Scientist: The target is the septum site-determining protein MinC from Limosilactobacillus, possibly just one domain of it. Target sequence: MKLKDFLETDNFYTLTNSAKLLYLYLNAYKDKDNLVYCSKLIANMTSTTYKEFNELKDNNLIKFDEYSVPVEIVEGCN
The binder is a nanobody, and the parent to begin with is this starting design: QVQLQESGGGSVQPGGSLTLSCAASGYDFSAAALGWFRQAPGKENEGVAAIGLSSDLTTYADSVKGRFTISRDNAKDTVYLRMNSLKPEDTAIYYCASFVYDEDEGYVKTYWGQGTQVTVSS

Backbone model:
């Protein structure tokens, strides 16, 4: 899915601003399998916590386990 | 070709200290973020510490904050993990990783070292 089209979806539009920022950073740092291993560094860069990660998970945008890596982005955007 | 090699692992008693090193080659080390990860028997891979392009951009797992310090030396293409006040629960294989953007493919690729064993027991 192109990023522009994703920004207009209900799943993205209804997120808090912090969760939107977190998702965009995760998507930019994903590998070819939609995996992000540097997710805690991204949390520092975006000033986010497990709260925003859980928001994304609850909206089925990522798969996330607090104690392990990687974070998986569901489908991803380009 | 990208290569990462860890060293400095070993056995120590609880409360002891170790410093891990990871020497990198085959890419622009200064342009990549780095991390230390660990896997204990029967457990999933855990992010321990990470450092950005700036040495001031660091993060740590809650379980190691205040005890572990990540640093990088771009002149030596090396990332370090200084581990103090070690506990039995820190026992694991420790891996360094580098997060390298691949311009041709348009994705970040994670490169892993071979791992070094850290054992904390009395």
């Amino acid at each position: 899915m192109k990023l522009k089209d994703f920004l207009e979806t209900d799943n993205f539009y209804t997120l808090t601003n912090s969760a939107k920022l977190l998702y965009l950073y995760l998507n930019a740092y994903k590998d070819k399998d939609n995996l992000v291993y540097c997710s805690k560094l991204i949390a520092n860069m975006t000033s986010t916590t497990y709260k925003e990660f859980n928001e994304l998970k609850d909206n089925n945008l990522i798969k996330f386990d607090e104690y392990s890596v990687p974070v998986e982005i569901v489908e991803g955007c380009n | 070709q990208v290569q990462l090699q860890e060293s400095g692992g070993g056995s120590v008693q609880p409360g002891g200290s170790l410093t891990l090193s990871c020497a990198a080659s085959g890419y622009d080390f200064s342009a990549a973020a780095l991390g230390w990860f660990r896997q204990a028997p029967g457990k999933e891979n855990e992010g321990v510490a990470a450092i950005g392009l700036s040495s001031d951009l660091t993060t740590y797992a809650d379980s190691v904050k205040g005890r572990f310090t990540i640093s990088r030396d771009n002149a030596k293409d090396t990332v370090y993990l200084r581990m103090n006040s070690l506990k039995p629960e820190d026992t694991a294989i420790y891996y360094c990783a580098s997060f390298v953007y691949d311009e041709d493919e348009g994705y970040v690729k994670t490169y892993w070292g071979q791992g070094t064993q850290v054992t904390v027991s009395s």
How does it sit on the target?

Colleague: Mostly through CDR2, CDR3 and a patch of framework, with residues numbered sequentially along each chain. In CDR3, the binder's Y107 lies against the target's K30, D31 and K32, while V108 touches the target's Y29 and shares a backbone-to-backbone hydrogen bond with K30. F99 covers the target's Y37 and C38, and T110 also meets Y37. In CDR2, A50, L57 and T59 gather around the target's L41, with L57 reaching N44 and M45 and T59 reaching K40. The backbone of T58 hydrogen-bonds to N44. From the framework, F37 and W112 meet the target's Y37, F37 and N45 meet V69, and E44 hydrogen-bonds to S68 but sits near D65, which is also negative. All of this, structures and binding effects alike, is computed rather than measured, and may be wrong.

Scientist: Take L57V first. In CDR2, the binder's L57 rests on the target's L41, N44 and M45. What does the shorter side chain do?

Colleague: Predicted affinity falls, so L57 stays. The model gives no reliable placement for V57, so its contacts can't be read. One plausible reason is size: valine is smaller than leucine and has less greasy surface to offer L41 and M45.

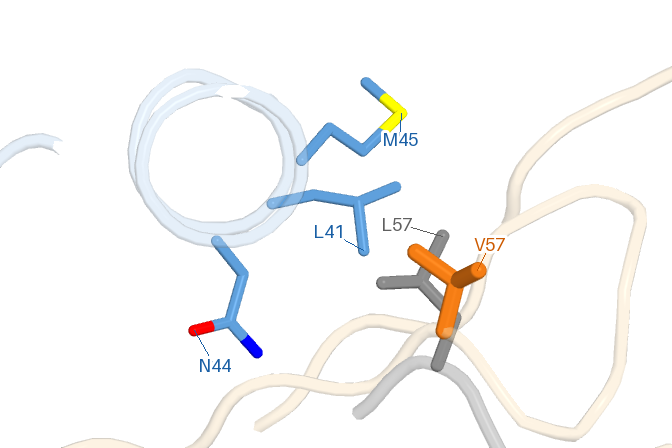
Close-up of L57V, with the old side chain in gray, the new one in orange and the target's L41, N44 and M45 in blue. Each close-up shows one of several predicted models, with close polar atoms joined by dashes; the text follows the consensus of the predictions, so the two can differ.

Scientist: Next is V108F in CDR3. V108 touches the target's Y29 and pairs backbone to backbone with K30. How does phenylalanine compare?

Colleague: With this substitution, predicted affinity rises, and F108 joins the parent. The listed contacts are the same as before: Y29 and the backbone hydrogen bond with K30. The gain may come from the larger aromatic side chain offering more surface to the target's tyrosine.

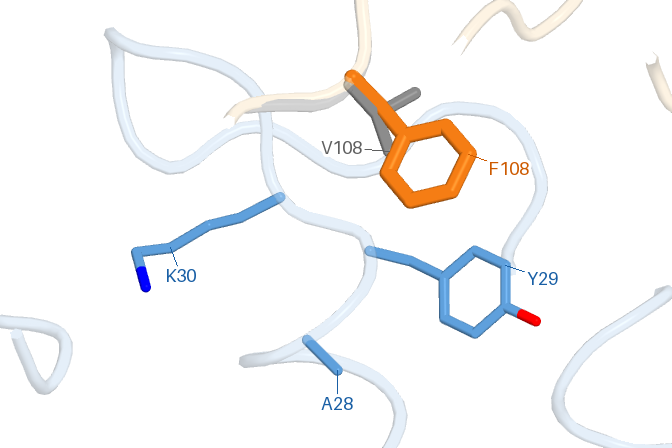
Close-up of V108F beside the target's A28, Y29 and K30.

Scientist: Now a double mutant, L57N + F108M. L57 still covers the target's L41, N44 and M45, and F108 still lies on Y29. Where does this pair land?

Colleague: Below the parent: predicted affinity falls, and neither substitution is kept. N57 gains a hydrogen bond to the target's N44 but no longer covers L41 or M45. M108 keeps Y29 and the backbone bond, and also touches K30. Trading a greasy side chain for a polar one beside L41 and M45 may be part of the cost, though the pair can't be split.

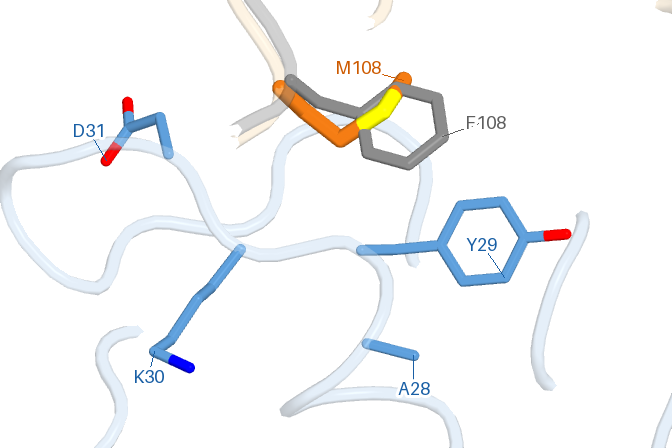
Close-up of F108M, with the target's A28, Y29, K30 and D31.

Scientist: What about A33I + Y107F? In CDR1, A33 only grazes the target's L41. In CDR3, Y107 lies along K30, D31 and K32.

Colleague: This mutant becomes the parent, because predicted affinity rises. I33 now reaches the target's Y29 and C38. F107 keeps D31 and K32 but loses K30. Nearby, the binder's F37 gains contact with Y37 while T110 lets go of it. The larger, greasy I33 probably helps by filling space that alanine leaves open, but the gain belongs to the pair.

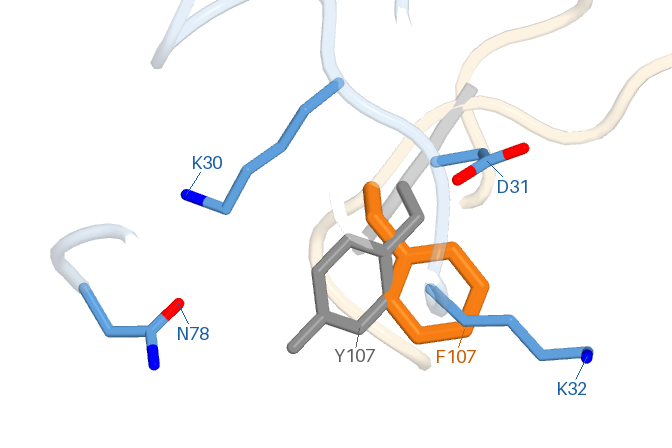
Close-up of Y107F near the target's K30, D31, K32 and N78.

Scientist: T59I is a single substitution in CDR2, where T59 touches the target's K40 and L41. Does isoleucine suit that spot?

Colleague: Apparently not, since predicted affinity falls and T59 remains. The contacts don't explain it. I59 keeps K40 and L41 and adds N44, while F107 picks up K30 and F108 picks up A28. More contact doesn't bring a better prediction here.

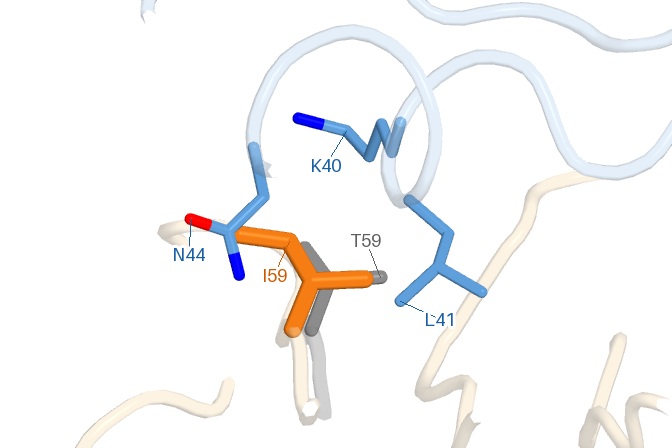
Close-up of T59I, with the target's K40, L41 and N44.

Scientist: In CDR3, F107L + F108R changes two neighbors at once. F107 covers the target's D31 and K32, and F108 covers Y29 and bonds through its backbone with K30.

Colleague: Predicted affinity drops sharply, and the parent keeps both phenylalanines. L107 still touches D31 and K32, and R108 still touches Y29, but the backbone hydrogen bond with K30 is gone. A new salt bridge between the binder's D62 and the target's K40 doesn't make up for it. Losing two aromatic rings together is a likely factor, though this mutant alone doesn't show which matters more.

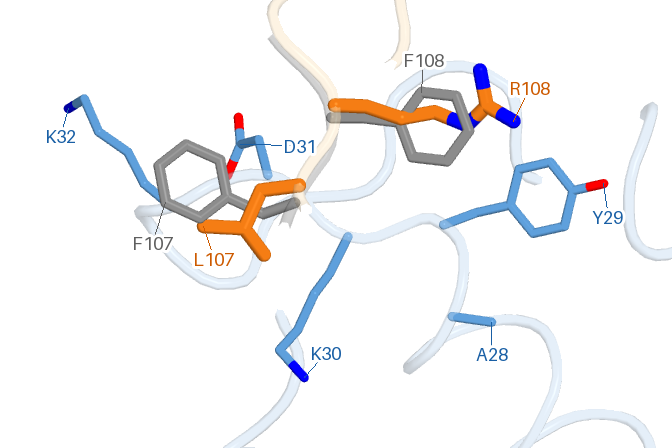
Close-up of F107L + F108R against the target's A28, Y29, K30, D31 and K32.

Scientist: T110W puts a very large residue near the end of CDR3, where T110 just brushes the target's Y37. What follows?

Colleague: A large fall in predicted affinity, so T110 stays. W110 does settle on the target's Y37 and C38, and F99 gains Y29. But the binder's F37 loses both Y37 and V69, and E44 moves away from D65. The tryptophan is probably too bulky here, displacing framework contacts that the parent relies on.

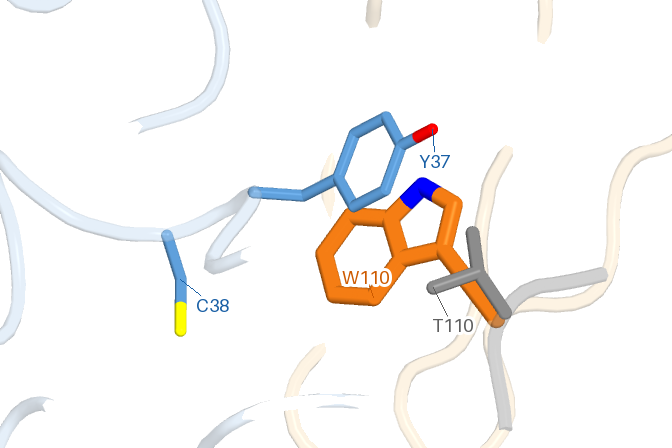
Close-up of T110W, with the target's Y37 and C38.

Scientist: Back to the two neighbors, with F107E + F108Y. The parent has F107 on the target's D31 and K32, and F108 on Y29.

Colleague: Again predicted affinity falls, and the parent is unchanged. E107 keeps K32 but loses D31, while Y108 holds the same contacts as F108, including the backbone bond with K30. A negative side chain next to the negative D31 is a reasonable suspect, but Y108 can't be cleared from this mutant.

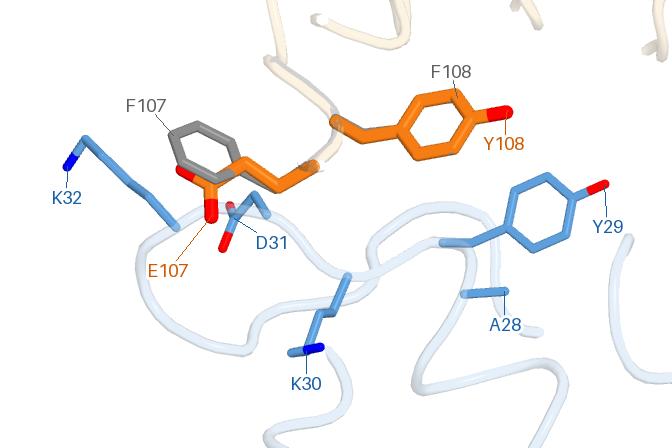
Close-up of F107E + F108Y, with the target's A28, Y29, K30, D31 and K32.

Scientist: Then F108R by itself, with F107 left in place. F108 still has the target's Y29 and the backbone bond with K30.

Colleague: Even alone, this substitution makes predicted affinity fall, so F108 stays. R108 retains both Y29 and the backbone hydrogen bond, so the contact list shows no loss. The likely difference is character: a charged chain replaces a greasy aromatic one beside the target's tyrosine. The fall is smaller than with F107L alongside, which hints that leucine at 107 adds a cost of its own.

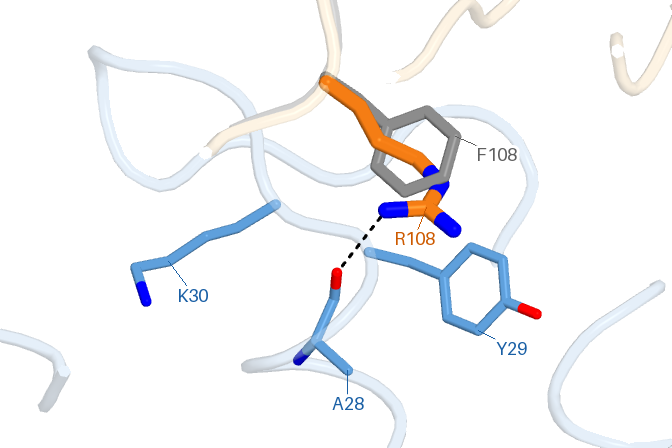
Close-up of F108R beside the target's A28, Y29 and K30.

Scientist: Moving to CDR2, A50D + T59A. A50 touches the target's L41, and T59 touches K40 and L41.

Colleague: Predicted affinity rises, and the parent now carries D50 and A59. D50 lies against the target's C38 and L41, and its side chain hydrogen-bonds to the backbone of L41. A59 keeps K40 and L41. E44 gives up its hydrogen bond to S68, but also its closeness to D65. The new hydrogen bond from D50 is the likeliest help, although the two substitutions arrive together.

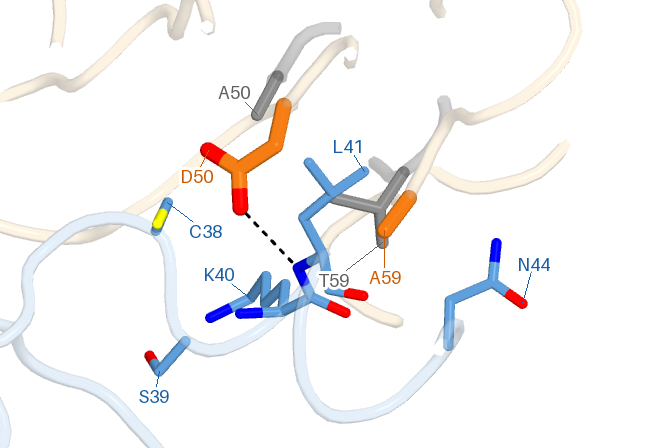
Close-up of A50D + T59A, with the target's C38, S39, K40, L41 and N44.

Scientist: How about T58N + F107H? T58 uses its backbone to hydrogen-bond with the target's N44, and F107 covers D31 and K32.

Colleague: Predicted affinity holds about level, so the parent stays as it is. N58 keeps the backbone bond to N44, and H107 keeps D31 and K32. Elsewhere, A59 loses L41, and the binder's D62 is no longer close to the target's like-charged E66. Histidine is also aromatic, which may be why it can stand in for phenylalanine.

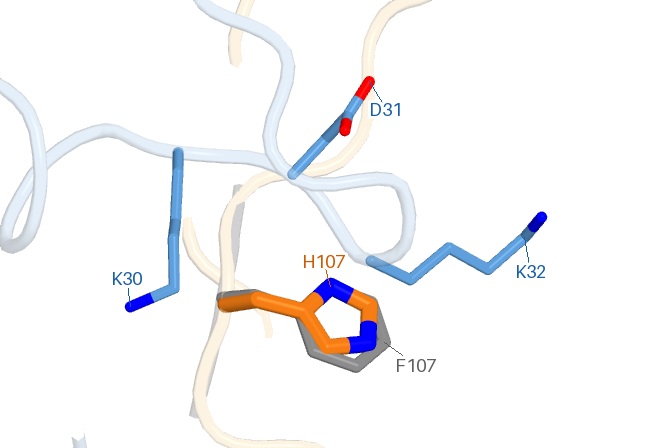
Close-up of F107H near the target's K30, D31 and K32.

Scientist: D50T + A59V revisits the CDR2 pair. D50 has C38, L41 and the hydrogen bond to the L41 backbone, while A59 has K40 and L41. What changes?

Colleague: A great deal: predicted affinity falls steeply, and D50 and A59 remain. T50 keeps only L41 and loses the hydrogen bond. V59 adds the target's N44, yet the backbone bond from T58 to N44 disappears, and E44 is again near D65. Two lost hydrogen bonds probably account for part of the drop, whichever substitution is behind it.

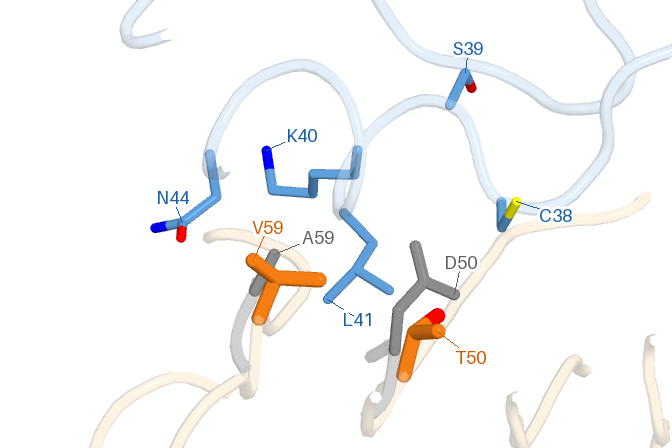
Close-up of D50T + A59V, with the target's C38, S39, K40, L41 and N44.

Scientist: Consider I33K + F108Y. In the current parent, I33 lies on the target's Y29 and L41, and F108 on Y29.

Colleague: Both go back, as predicted affinity falls. K33 still touches Y29 and L41, and Y108 keeps Y29 and the backbone bond with K30, so contacts alone don't show why. A charged lysine is a poor match for the greasy L41, which may count against it.

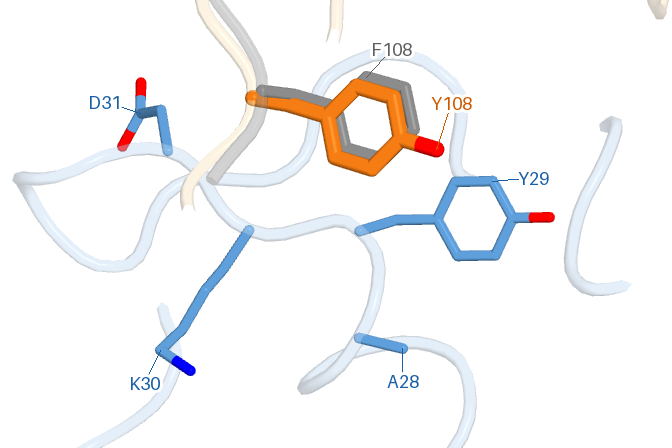
Close-up of F108Y, with the target's A28, Y29, K30 and D31.

Scientist: And T58Q + F108E? T58 has its backbone bond to the target's N44, and F108 has Y29 and K30.

Colleague: That mutant also sits below the parent, with predicted affinity falling. Q58 keeps the backbone bond. E108 keeps Y29 and its own backbone bond, and even touches K30 more fully. Swapping an aromatic ring for a charged chain beside Y29 may hurt, as it seems to with arginine, but T58Q could contribute.

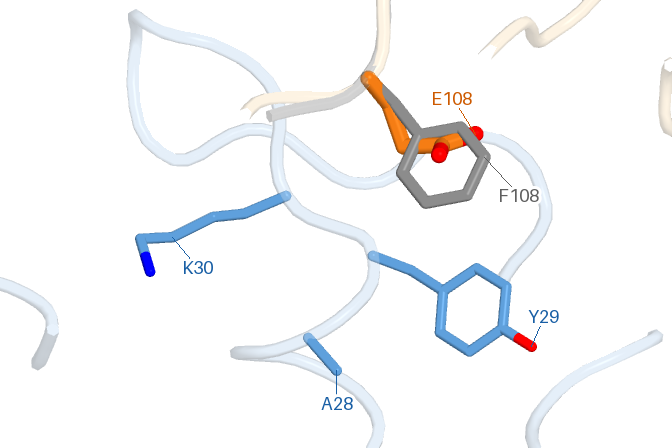
Close-up of F108E beside the target's A28, Y29 and K30.

Scientist: G52Y is a single substitution in CDR2. G52 has no side chain to speak of and hardly meets the target's L41. Can a tyrosine use the room?

Colleague: It does find L41 and makes firmer contact, but predicted affinity falls and G52 stays. The contacts don't account for that. Perhaps the space is simply too tight for such a large side chain.

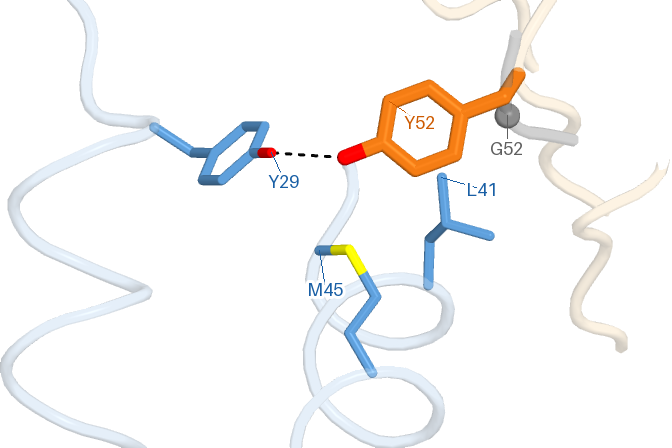
Close-up of G52Y, with the target's Y29, L41 and M45.

Scientist: L57D + A59Q makes two CDR2 positions more polar. L57 now covers the target's L41 and M45, and A59 covers K40 and L41.

Colleague: Predicted affinity falls heavily, so the parent holds. D57 scarcely reaches L41 and loses M45. Q59 gains N44, with a hydrogen bond, but T58 loses its backbone bond to that same residue. E44 regains S68 and again comes near D65. A charged side chain beside greasy L41 and M45 is a likely problem, though A59Q may share the blame.

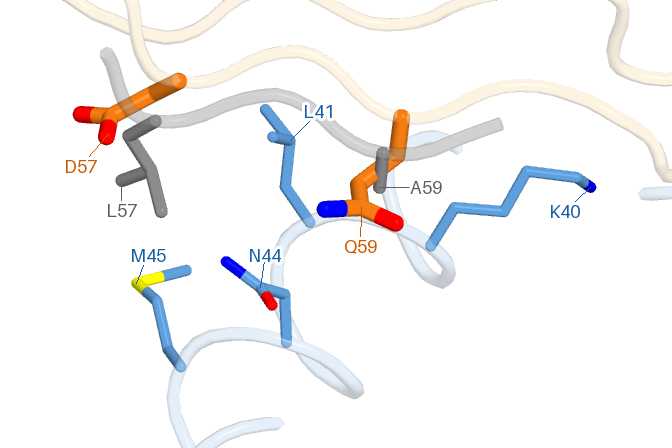
Close-up of L57D + A59Q, with the target's K40, L41, N44 and M45.

Scientist: If L57 is removed almost entirely, as in L57G + F108Y, what happens? L57 has L41 and M45, and F108 has Y29 and K30.

Colleague: Very little: predicted affinity is about the same, and the parent stays. G57 barely meets L41, and A59 loses it, while Y108 holds its usual contacts. I33 gains C38, and E44 regains its hydrogen bond to S68 while nearing D65. Those gains may offset the lost leucine, but the pair doesn't show how.

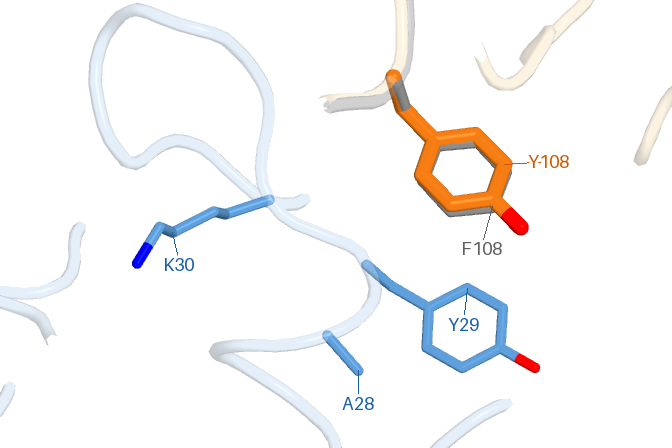
Close-up of F108Y, with the target's A28, Y29 and K30.

Scientist: Last, D50I + F99Q. D50 has C38, L41 and its hydrogen bond to the L41 backbone, and F99 covers the target's Y37 and C38.

Colleague: Predicted affinity falls, and neither is kept. I50 still touches C38 and L41 but can't make the side-chain hydrogen bond. Q99 keeps Y37 and C38. I33 trades L41 for C38, and E44 regains S68 but nears D65. The missing hydrogen bond is a fair suspect, with F99Q possibly adding to it.

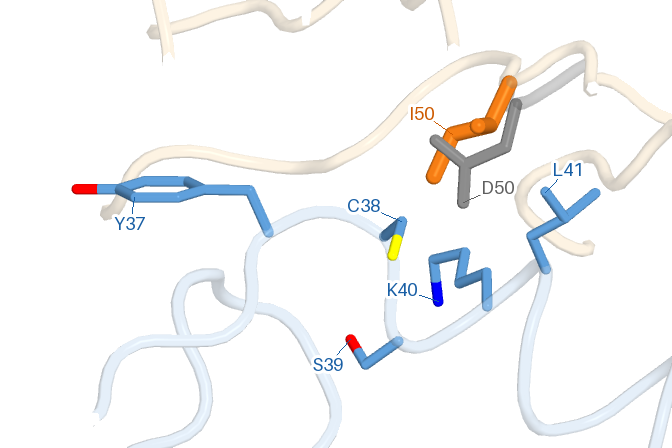
Close-up of D50I, with the target's Y37, C38, S39, K40 and L41.

Scientist: So which design ends up on top?

Colleague: The parent carrying A33I, A50D, T59A, Y107F and V108F, with predicted affinity far above the starting design. Its sequence: QVQLQESGGGSVQPGGSLTLSCAASGYDFSAAILGWFRQAPGKENEGVADIGLSSDLTAYADSVKGRFTISRDNAKDTVYLRMNSLKPEDTAIYYCASFVYDEDEGFFKTYWGQGTQVTVSS

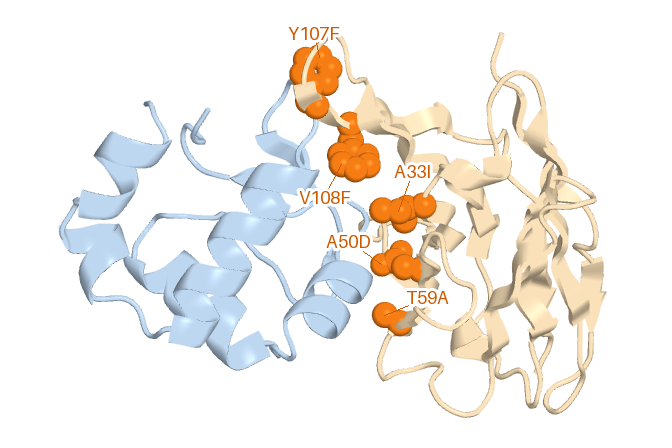
The whole final complex, with the target in pale blue, the binder in pale orange and the side chains that differ from the start as orange spheres.

Scientist: What does this target want from a binder, then?

Colleague: Around the target's Y29 to K32, the predictions favor aromatic side chains in CDR3. At 108, phenylalanine beats valine and arginine in single substitutions; methionine, glutamate and tyrosine never improve matters, but each is tried only in company. At 107, phenylalanine serves well and histidine looks tolerable, while leucine and glutamate appear only in mutants that fall.

Near Y29 and L41, position 33 seems to favor a greasy side chain over lysine, though both are tried in pairs. Against L41, the predictions favor aspartate at 50, where it can hydrogen-bond to the target's backbone, together with a small alanine at 59. Isoleucine at 59 falls on its own, and valine and glutamine fall in pairs.

Leucine at 57 suits L41 and M45 better than valine does, and the polar replacements fall in their pairs. The glycine mutant that holds level warns against calling leucine essential.

Bulk is the thing to avoid at 52 and 110, where tyrosine and tryptophan each fall alone. F37, N45 and W112 hold the target's Y37 and V69 but are never varied, so keeping them is a cautious choice rather than a tested one. And extra contacts are no guarantee: several mutants gain them and still fall.